Q: What surface does the binder cover on this target, an HMG box domain-containing protein from Heteroderinae?

Target: MSHSTSEYNELDEPKPAQTSFFLWMNENREKFYEPGMTQADVAKAAGAEWRRMPESEKAKWGQKSAEDKERFAQELSEQRERQHEAE

Starting binder: GSEISDEEAELIYMFLNSLIDYFEESGSEDAVDEAVDQFSYYARLSSSNSKKLKKLIKKALSKLSKSGGLSEDEIDKVIDELADKMIDILNQ

A: It covers an extended loop and neighboring helices, where aromatic side chains lie among lysines and arginines. All structures and changes in binding here are computed, with no measurement to confirm them. Each design mutates the parent, the best binder so far, and is compared with it.

Q: What about proline in place of Asp6, phenylalanine in place of Asn17 and leucine in place of Ala35?

A: Asp6 rests on target Gln39, and Ala35 has no stable contact. Asn17 meets target Phe21 and Gly47 and hydrogen-bonds to Arg51 and the Ala43 backbone. Predicted affinity increases, making this the parent. Pro6 stays on Gln39, Leu35 grazes target Thr19, and Phe17 lies against target Phe21, Lys44, Gly47 and Arg51. The ring plausibly fills space over the glycine, though no mutation can be credited alone.

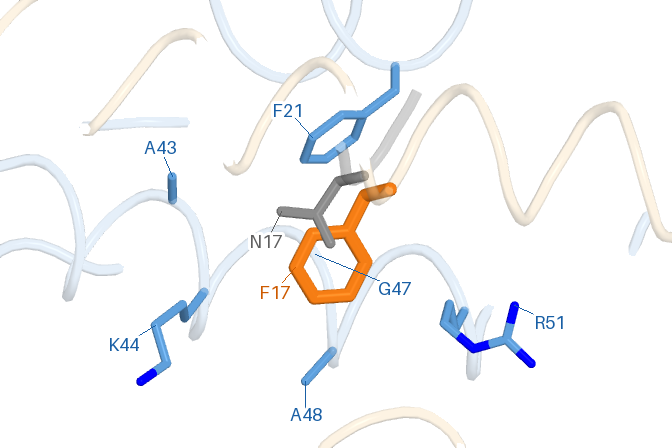
Phenylalanine in place of Asn17 near target Phe21, Lys44, Gly47 and Arg51, with the old side chain gray, the new orange and target residues blue. In every panel, a dashed line is a polar contact in that particular model; the text follows the consensus of the predictions, so the two can differ.

Q: And glutamate in place of Asp80, which forms a salt bridge with target Lys44?

A: This is predicted to bind better and becomes the parent. The bridge persists, perhaps more comfortably with the longer reach, and binder Gln38 now meets target Phe22.

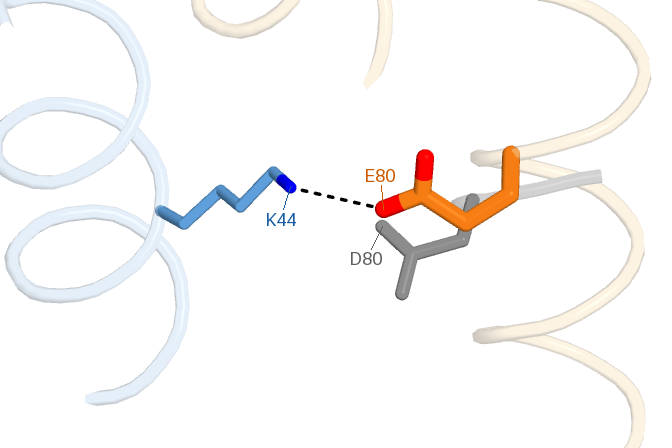
Glutamate in place of Asp80, beside target Lys44.

Q: What does glutamine in place of Glu24 do?

A: Glu24 pairs with target Arg51, and the mutation is expected to hurt. Gln24 holds no contact, and binder Glu72 also loses Arg51, although Asp76 picks it up. The negative charge at position 24 seems to matter.

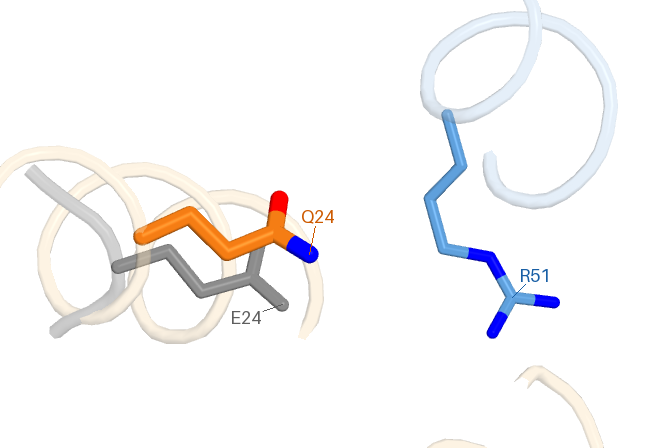
Glutamine in place of Glu24, near target Arg51.

Q: Take leucine in place of Phe17, phenylalanine in place of Asp21 and lysine in place of Glu25.

A: Phe17 covers the patch around target Gly47, Asp21 bonds to target Trp50 and Lys58, and Glu25 sits near the like-charged target Glu55. Predicted affinity decreases. Lys25 pairs with Glu55 and the new ring reaches Trp50 and its neighbors, but Leu17 keeps only target Phe21. The smaller residue at 17 and the loss of Asp21's polar bonds may outweigh those gains.

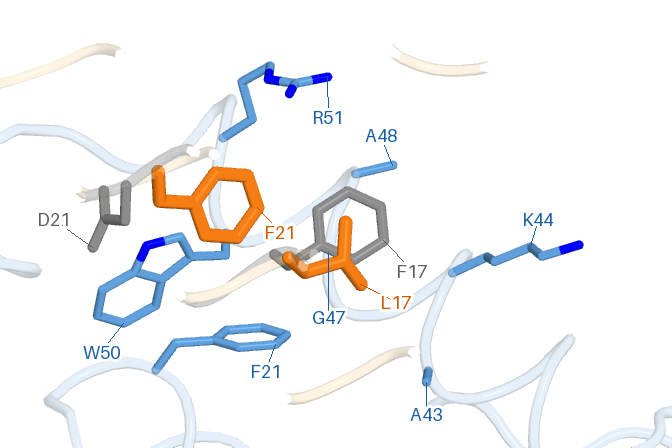
Leucine in place of Phe17 and phenylalanine in place of Asp21, with target Phe21, Gly47, Trp50 and Arg51.

Q: Ile75 leans on target Arg51. How does aspartate in place of Ile75 fare?

A: It is expected to be a weaker binder. Asp75 forms a salt bridge with Arg51 while binder Glu72 loses its own, so nonpolar packing appears to be sacrificed for a mere exchange of partners.

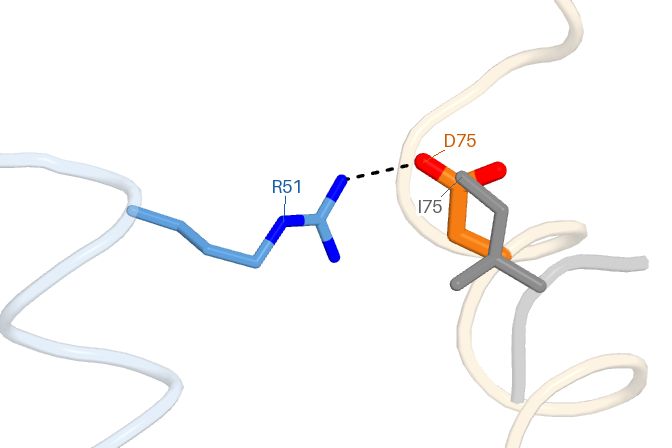
Aspartate in place of Ile75, beside target Arg51.

Q: What about lysine in place of Ile20, glutamate in place of Ile75 and serine in place of Glu80?

A: Ile20 brushes target Arg51, Ile75 rests against it, and Glu80 pairs with target Lys44. Predicted affinity is lower. Lys20 brings positive charge near the arginine, while Glu75 and Ser80 have no lasting contacts. Any of these could contribute.

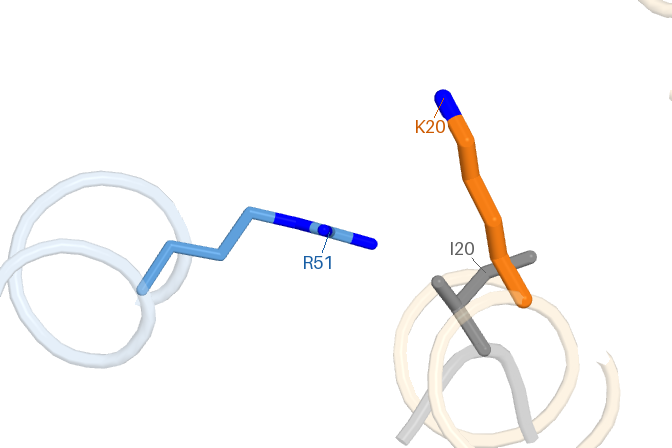
Lysine in place of Ile20, near target Arg51.

Q: And glutamate in place of Pro6, which sits on target Gln39?

A: Predicted affinity is about the same, so the parent stays. Glu6 keeps that contact and adds a hydrogen bond to the Gln39 backbone, which may be worth little in competition with water.

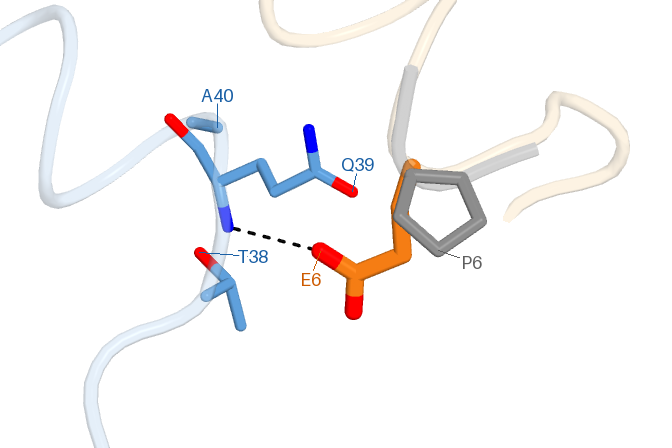
Glutamate in place of Pro6, with target Thr38, Gln39 and Ala40.

Q: Suppose there is lysine in place of Glu7, which only skims target Gln39.

A: The design is predicted to bind about as well. Lys7 approaches the positive target Arg29, while its backbone hydrogen-bonds to Gln39. The effects may cancel, or both may be minor.

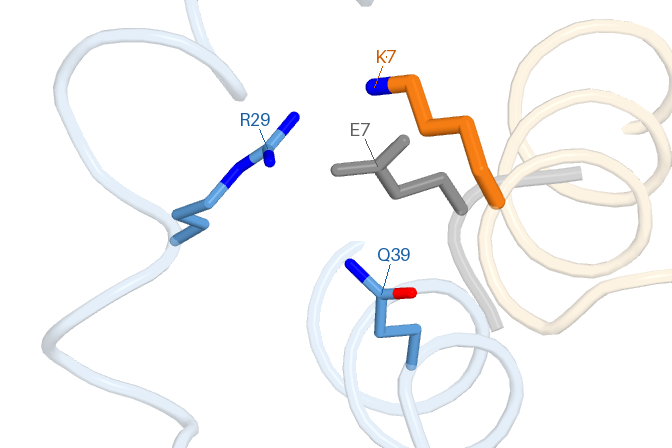
Lysine in place of Glu7, with target Arg29 and Gln39.

Q: How about methionine in place of Ile20, glutamate in place of Asp30 and valine in place of Leu45?

A: Only Ile20 reaches the target, lightly, at Arg51. Predicted affinity hardly moves. None of the new residues makes a stable contact, which probably explains the tolerance.

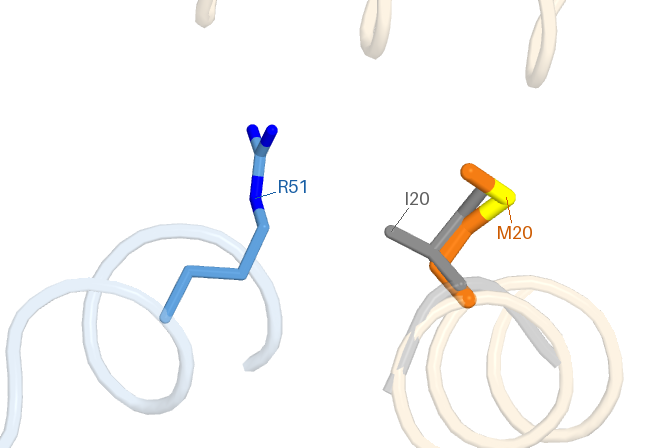
Methionine in place of Ile20, near target Arg51.

Q: Consider tyrosine in place of Met14, aspartate in place of Glu24 and asparagine in place of Tyr41.

A: Met14 nestles against target Phe21, Phe22 and Met25, Glu24 pairs with target Arg51, and Tyr41 lies on target Lys15 and Pro16. This is predicted to bind far worse. No reliable binding arrangement emerges, so the new contacts are unknown. Crowding at 14, shorter reach at 24 and the missing ring at 41 are all possible causes.

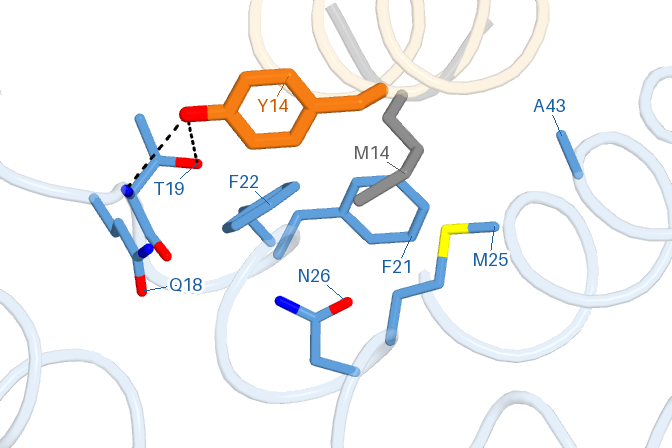
Tyrosine in place of Met14, with target Phe21, Phe22 and Met25.

Q: What follows from glutamine in place of Glu10, leucine in place of Met14 and threonine in place of Leu35?

A: Glu10 pairs with target Arg29 and hydrogen-bonds to Gln39, Met14 occupies the hydrophobic patch, and Leu35 grazes target Thr19. Predicted affinity decreases sharply. Gln10 hydrogen-bonds to target Tyr33 and the Gln39 backbone but loses the salt bridge. Leu14 keeps methionine's partners and adds target Ala43, while Thr35 loses touch. The missing charge is a plausible cause, though branched leucine may also fit less well.

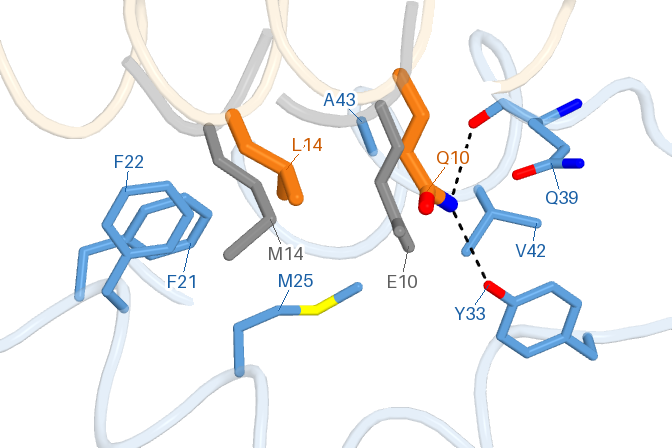
Glutamine in place of Glu10 and leucine in place of Met14, with target Phe21, Phe22, Met25, Tyr33 and Gln39.

Q: And leucine in place of Glu7, arginine in place of Tyr22 and glutamine in place of Glu72?

A: Glu7 skims target Gln39, Tyr22 rests on target Thr19, and Glu72 pairs with target Arg51. The combination is expected to hurt. Leu7 remains marginal, Arg22 approaches target Lys69, and Gln72 holds Arg51 by just a hydrogen bond. Repulsion and the lost salt bridge are likely contributors.

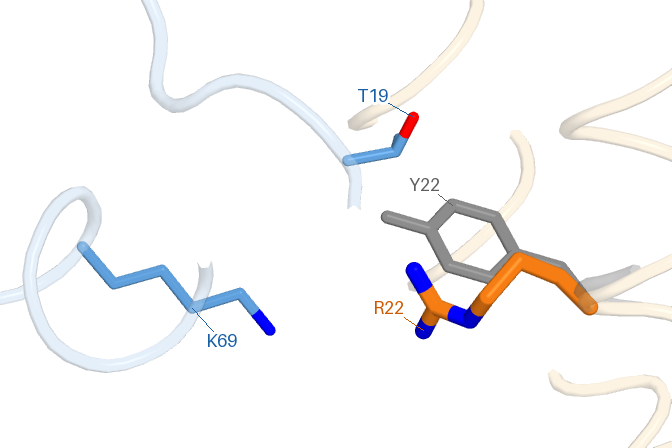
Arginine in place of Tyr22, with target Thr19 and Lys69.

Q: What does methionine in place of Gln38 do?

A: Gln38 touches target Gln18 and Phe22 and hydrogen-bonds to the Thr19 backbone. Predicted affinity is higher, and this becomes the parent. Met38 settles against target Pro16, Thr19 and Phe22. A flexible nonpolar chain seems to suit the proline and aromatic ring better than an amide does.

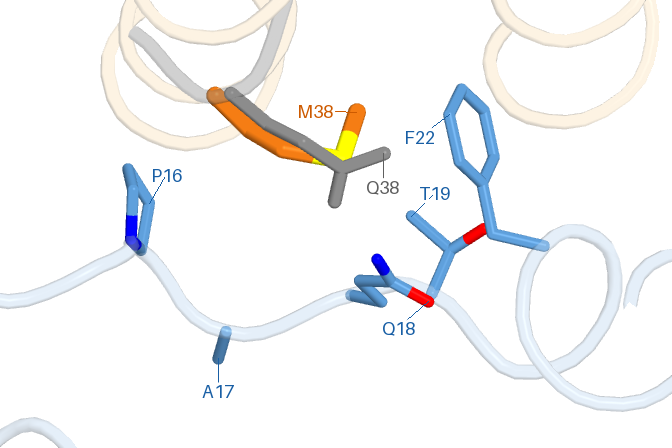
Methionine in place of Gln38, with target Pro16, Gln18, Thr19 and Phe22.

Q: And alanine in place of Asp88, which has no regular partner on the target?

A: Predicted affinity is essentially unchanged. Ala88 also stays clear. Binder Asp21 loses target Lys58 and Met38 loses target Thr19, without evident cost.

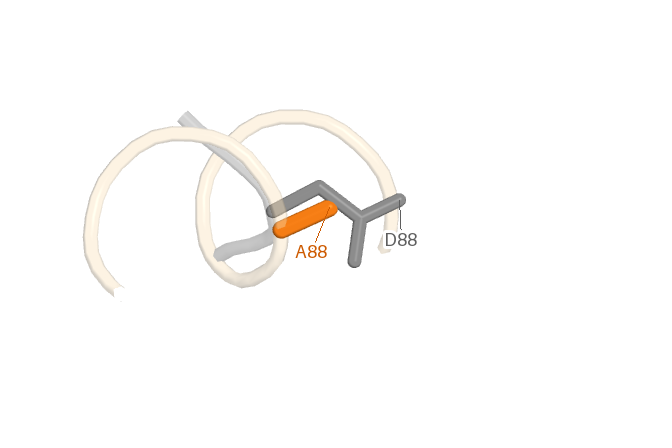
Alanine in place of Asp88, with no target residue near enough to draw.

Q: How does valine in place of Ile75, against target Arg51, compare?

A: It is expected to neither help nor hurt. Valine keeps the contact, suggesting that nonpolar character matters more here than exact size.

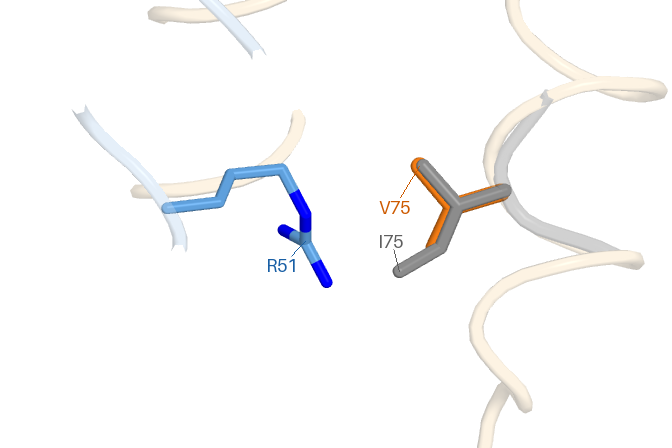
Valine in place of Ile75, beside target Arg51.

Q: Take lysine in place of Glu7, valine in place of Leu11 and aspartate in place of Tyr42.

A: Glu7 skims target Gln39, Leu11 contacts target Phe22, and Tyr42 lies on target Gln18, hydrogen-bonding to it and the Pro16 backbone. The design is predicted to bind worse. Lys7 again nears target Arg29, Val11 scarcely reaches Phe22, and Asp42 only brushes target Lys15 and Phe22. Since Lys7 alone is neutral in an earlier parent, the shortened side chains are the likelier cause.

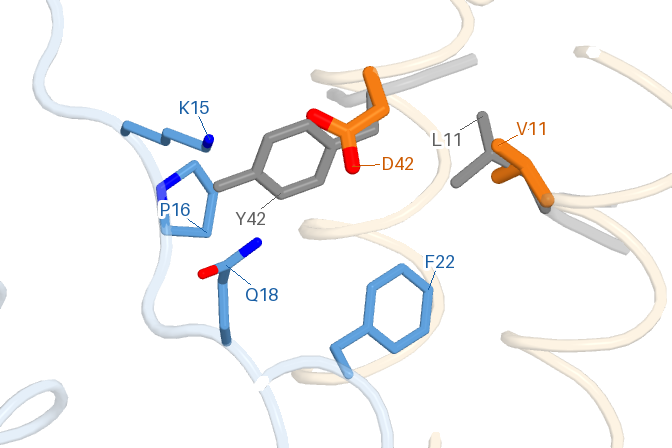
Aspartate in place of Tyr42 and valine in place of Leu11, with target Lys15, Pro16, Gln18 and Phe22.

Q: What about glycine in place of Ser26, a loop residue without a stable target contact?

A: Predicted affinity holds level. Glycine makes no contact either, and the loop apparently tolerates it.

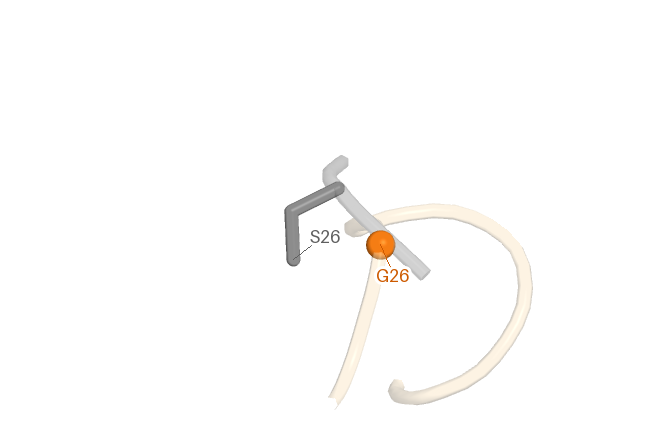
Glycine in place of Ser26, with no target residue close enough to show.

Q: And histidine in place of Pro6, glutamate in place of Tyr22 and glutamine in place of Glu34?

A: Pro6 sits on target Gln39, Tyr22 has no firm contact in this parent, and Glu34 grazes target Lys69. This is expected to be a comparable binder. His6 keeps Gln39, while Glu22 and Gln34 engage nothing consistently, so these positions look permissive.

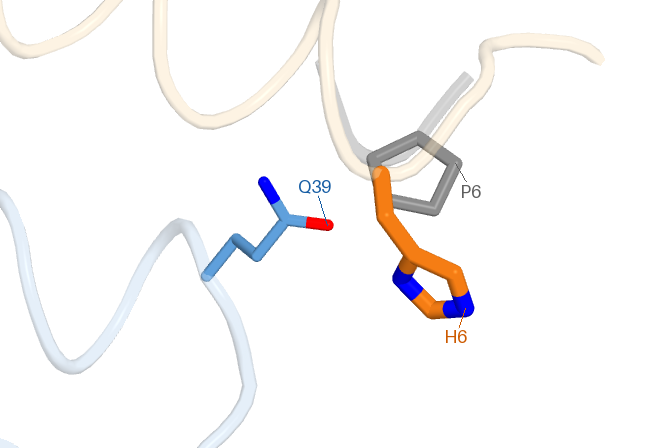
Histidine in place of Pro6, beside target Gln39.

Q: What happens with tyrosine in place of Phe17, which meets target Phe21, Lys44, Gly47 and Arg51?

A: Predicted affinity is similar. Tyr17 keeps those partners except Lys44, so the ring seems to do the work, with no net gain from the hydroxyl.

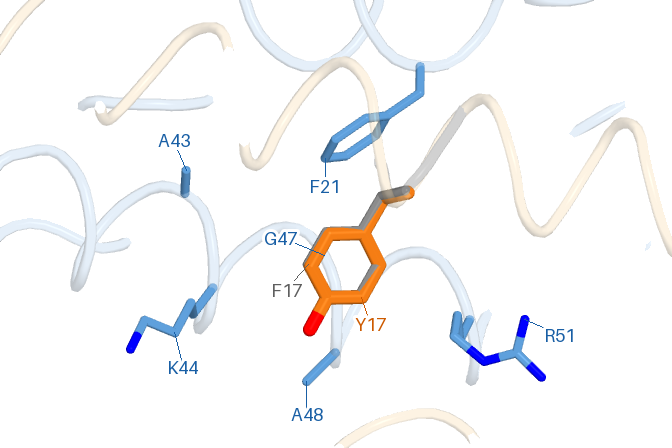
Tyrosine in place of Phe17, with target Phe21, Lys44, Gly47 and Arg51.

Q: Which design is best overall?

A: The parent carrying Pro6, Phe17, Leu35, Met38 and Glu80. It is predicted to bind far better than the starting binder, with a confidently modelled interface.

Final binder: GSEISPEEAELIYMFLFSLIDYFEESGSEDAVDELVDMFSYYARLSSSNSKKLKKLIKKALSKLSKSGGLSEDEIDKVIEELADKMIDILNQ

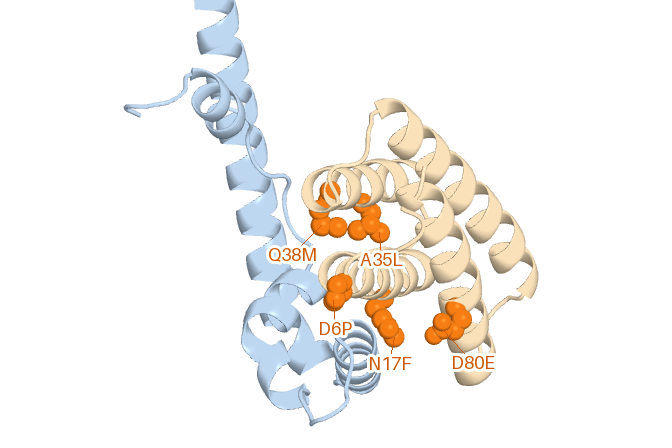
The final complex, with the target pale blue, the binder pale orange and side chains that differ from the start as orange spheres.

Q: What does this target want from a binder?

A: The predictions favor a nonpolar center bordered by acids. That means an aromatic ring at binder position 17 over target Gly47, methionine at 38 against target Pro16 and Phe22, and isoleucine or valine at 75 against target Arg51. They also favor retaining Leu11 and Met14 around target Phe22, and Tyr41 and Tyr42 along the target's loop, although these are only changed in combinations.

Around that center, they favor glutamate at binder position 24 for target Arg51 and at 80 for target Lys44. With less direct support, they favor Glu10 for target Arg29, Glu72 for target Arg51 and Asp21 for target Trp50. Binder positions 6, 7, 26 and 88 tolerate the changes tried.

The changes to avoid are neutralizing those acids, putting an acid at 75, cutting back the side chains at 11, 17, 41 or 42 and, probably, bringing positive charge near target Arg51 or Lys69.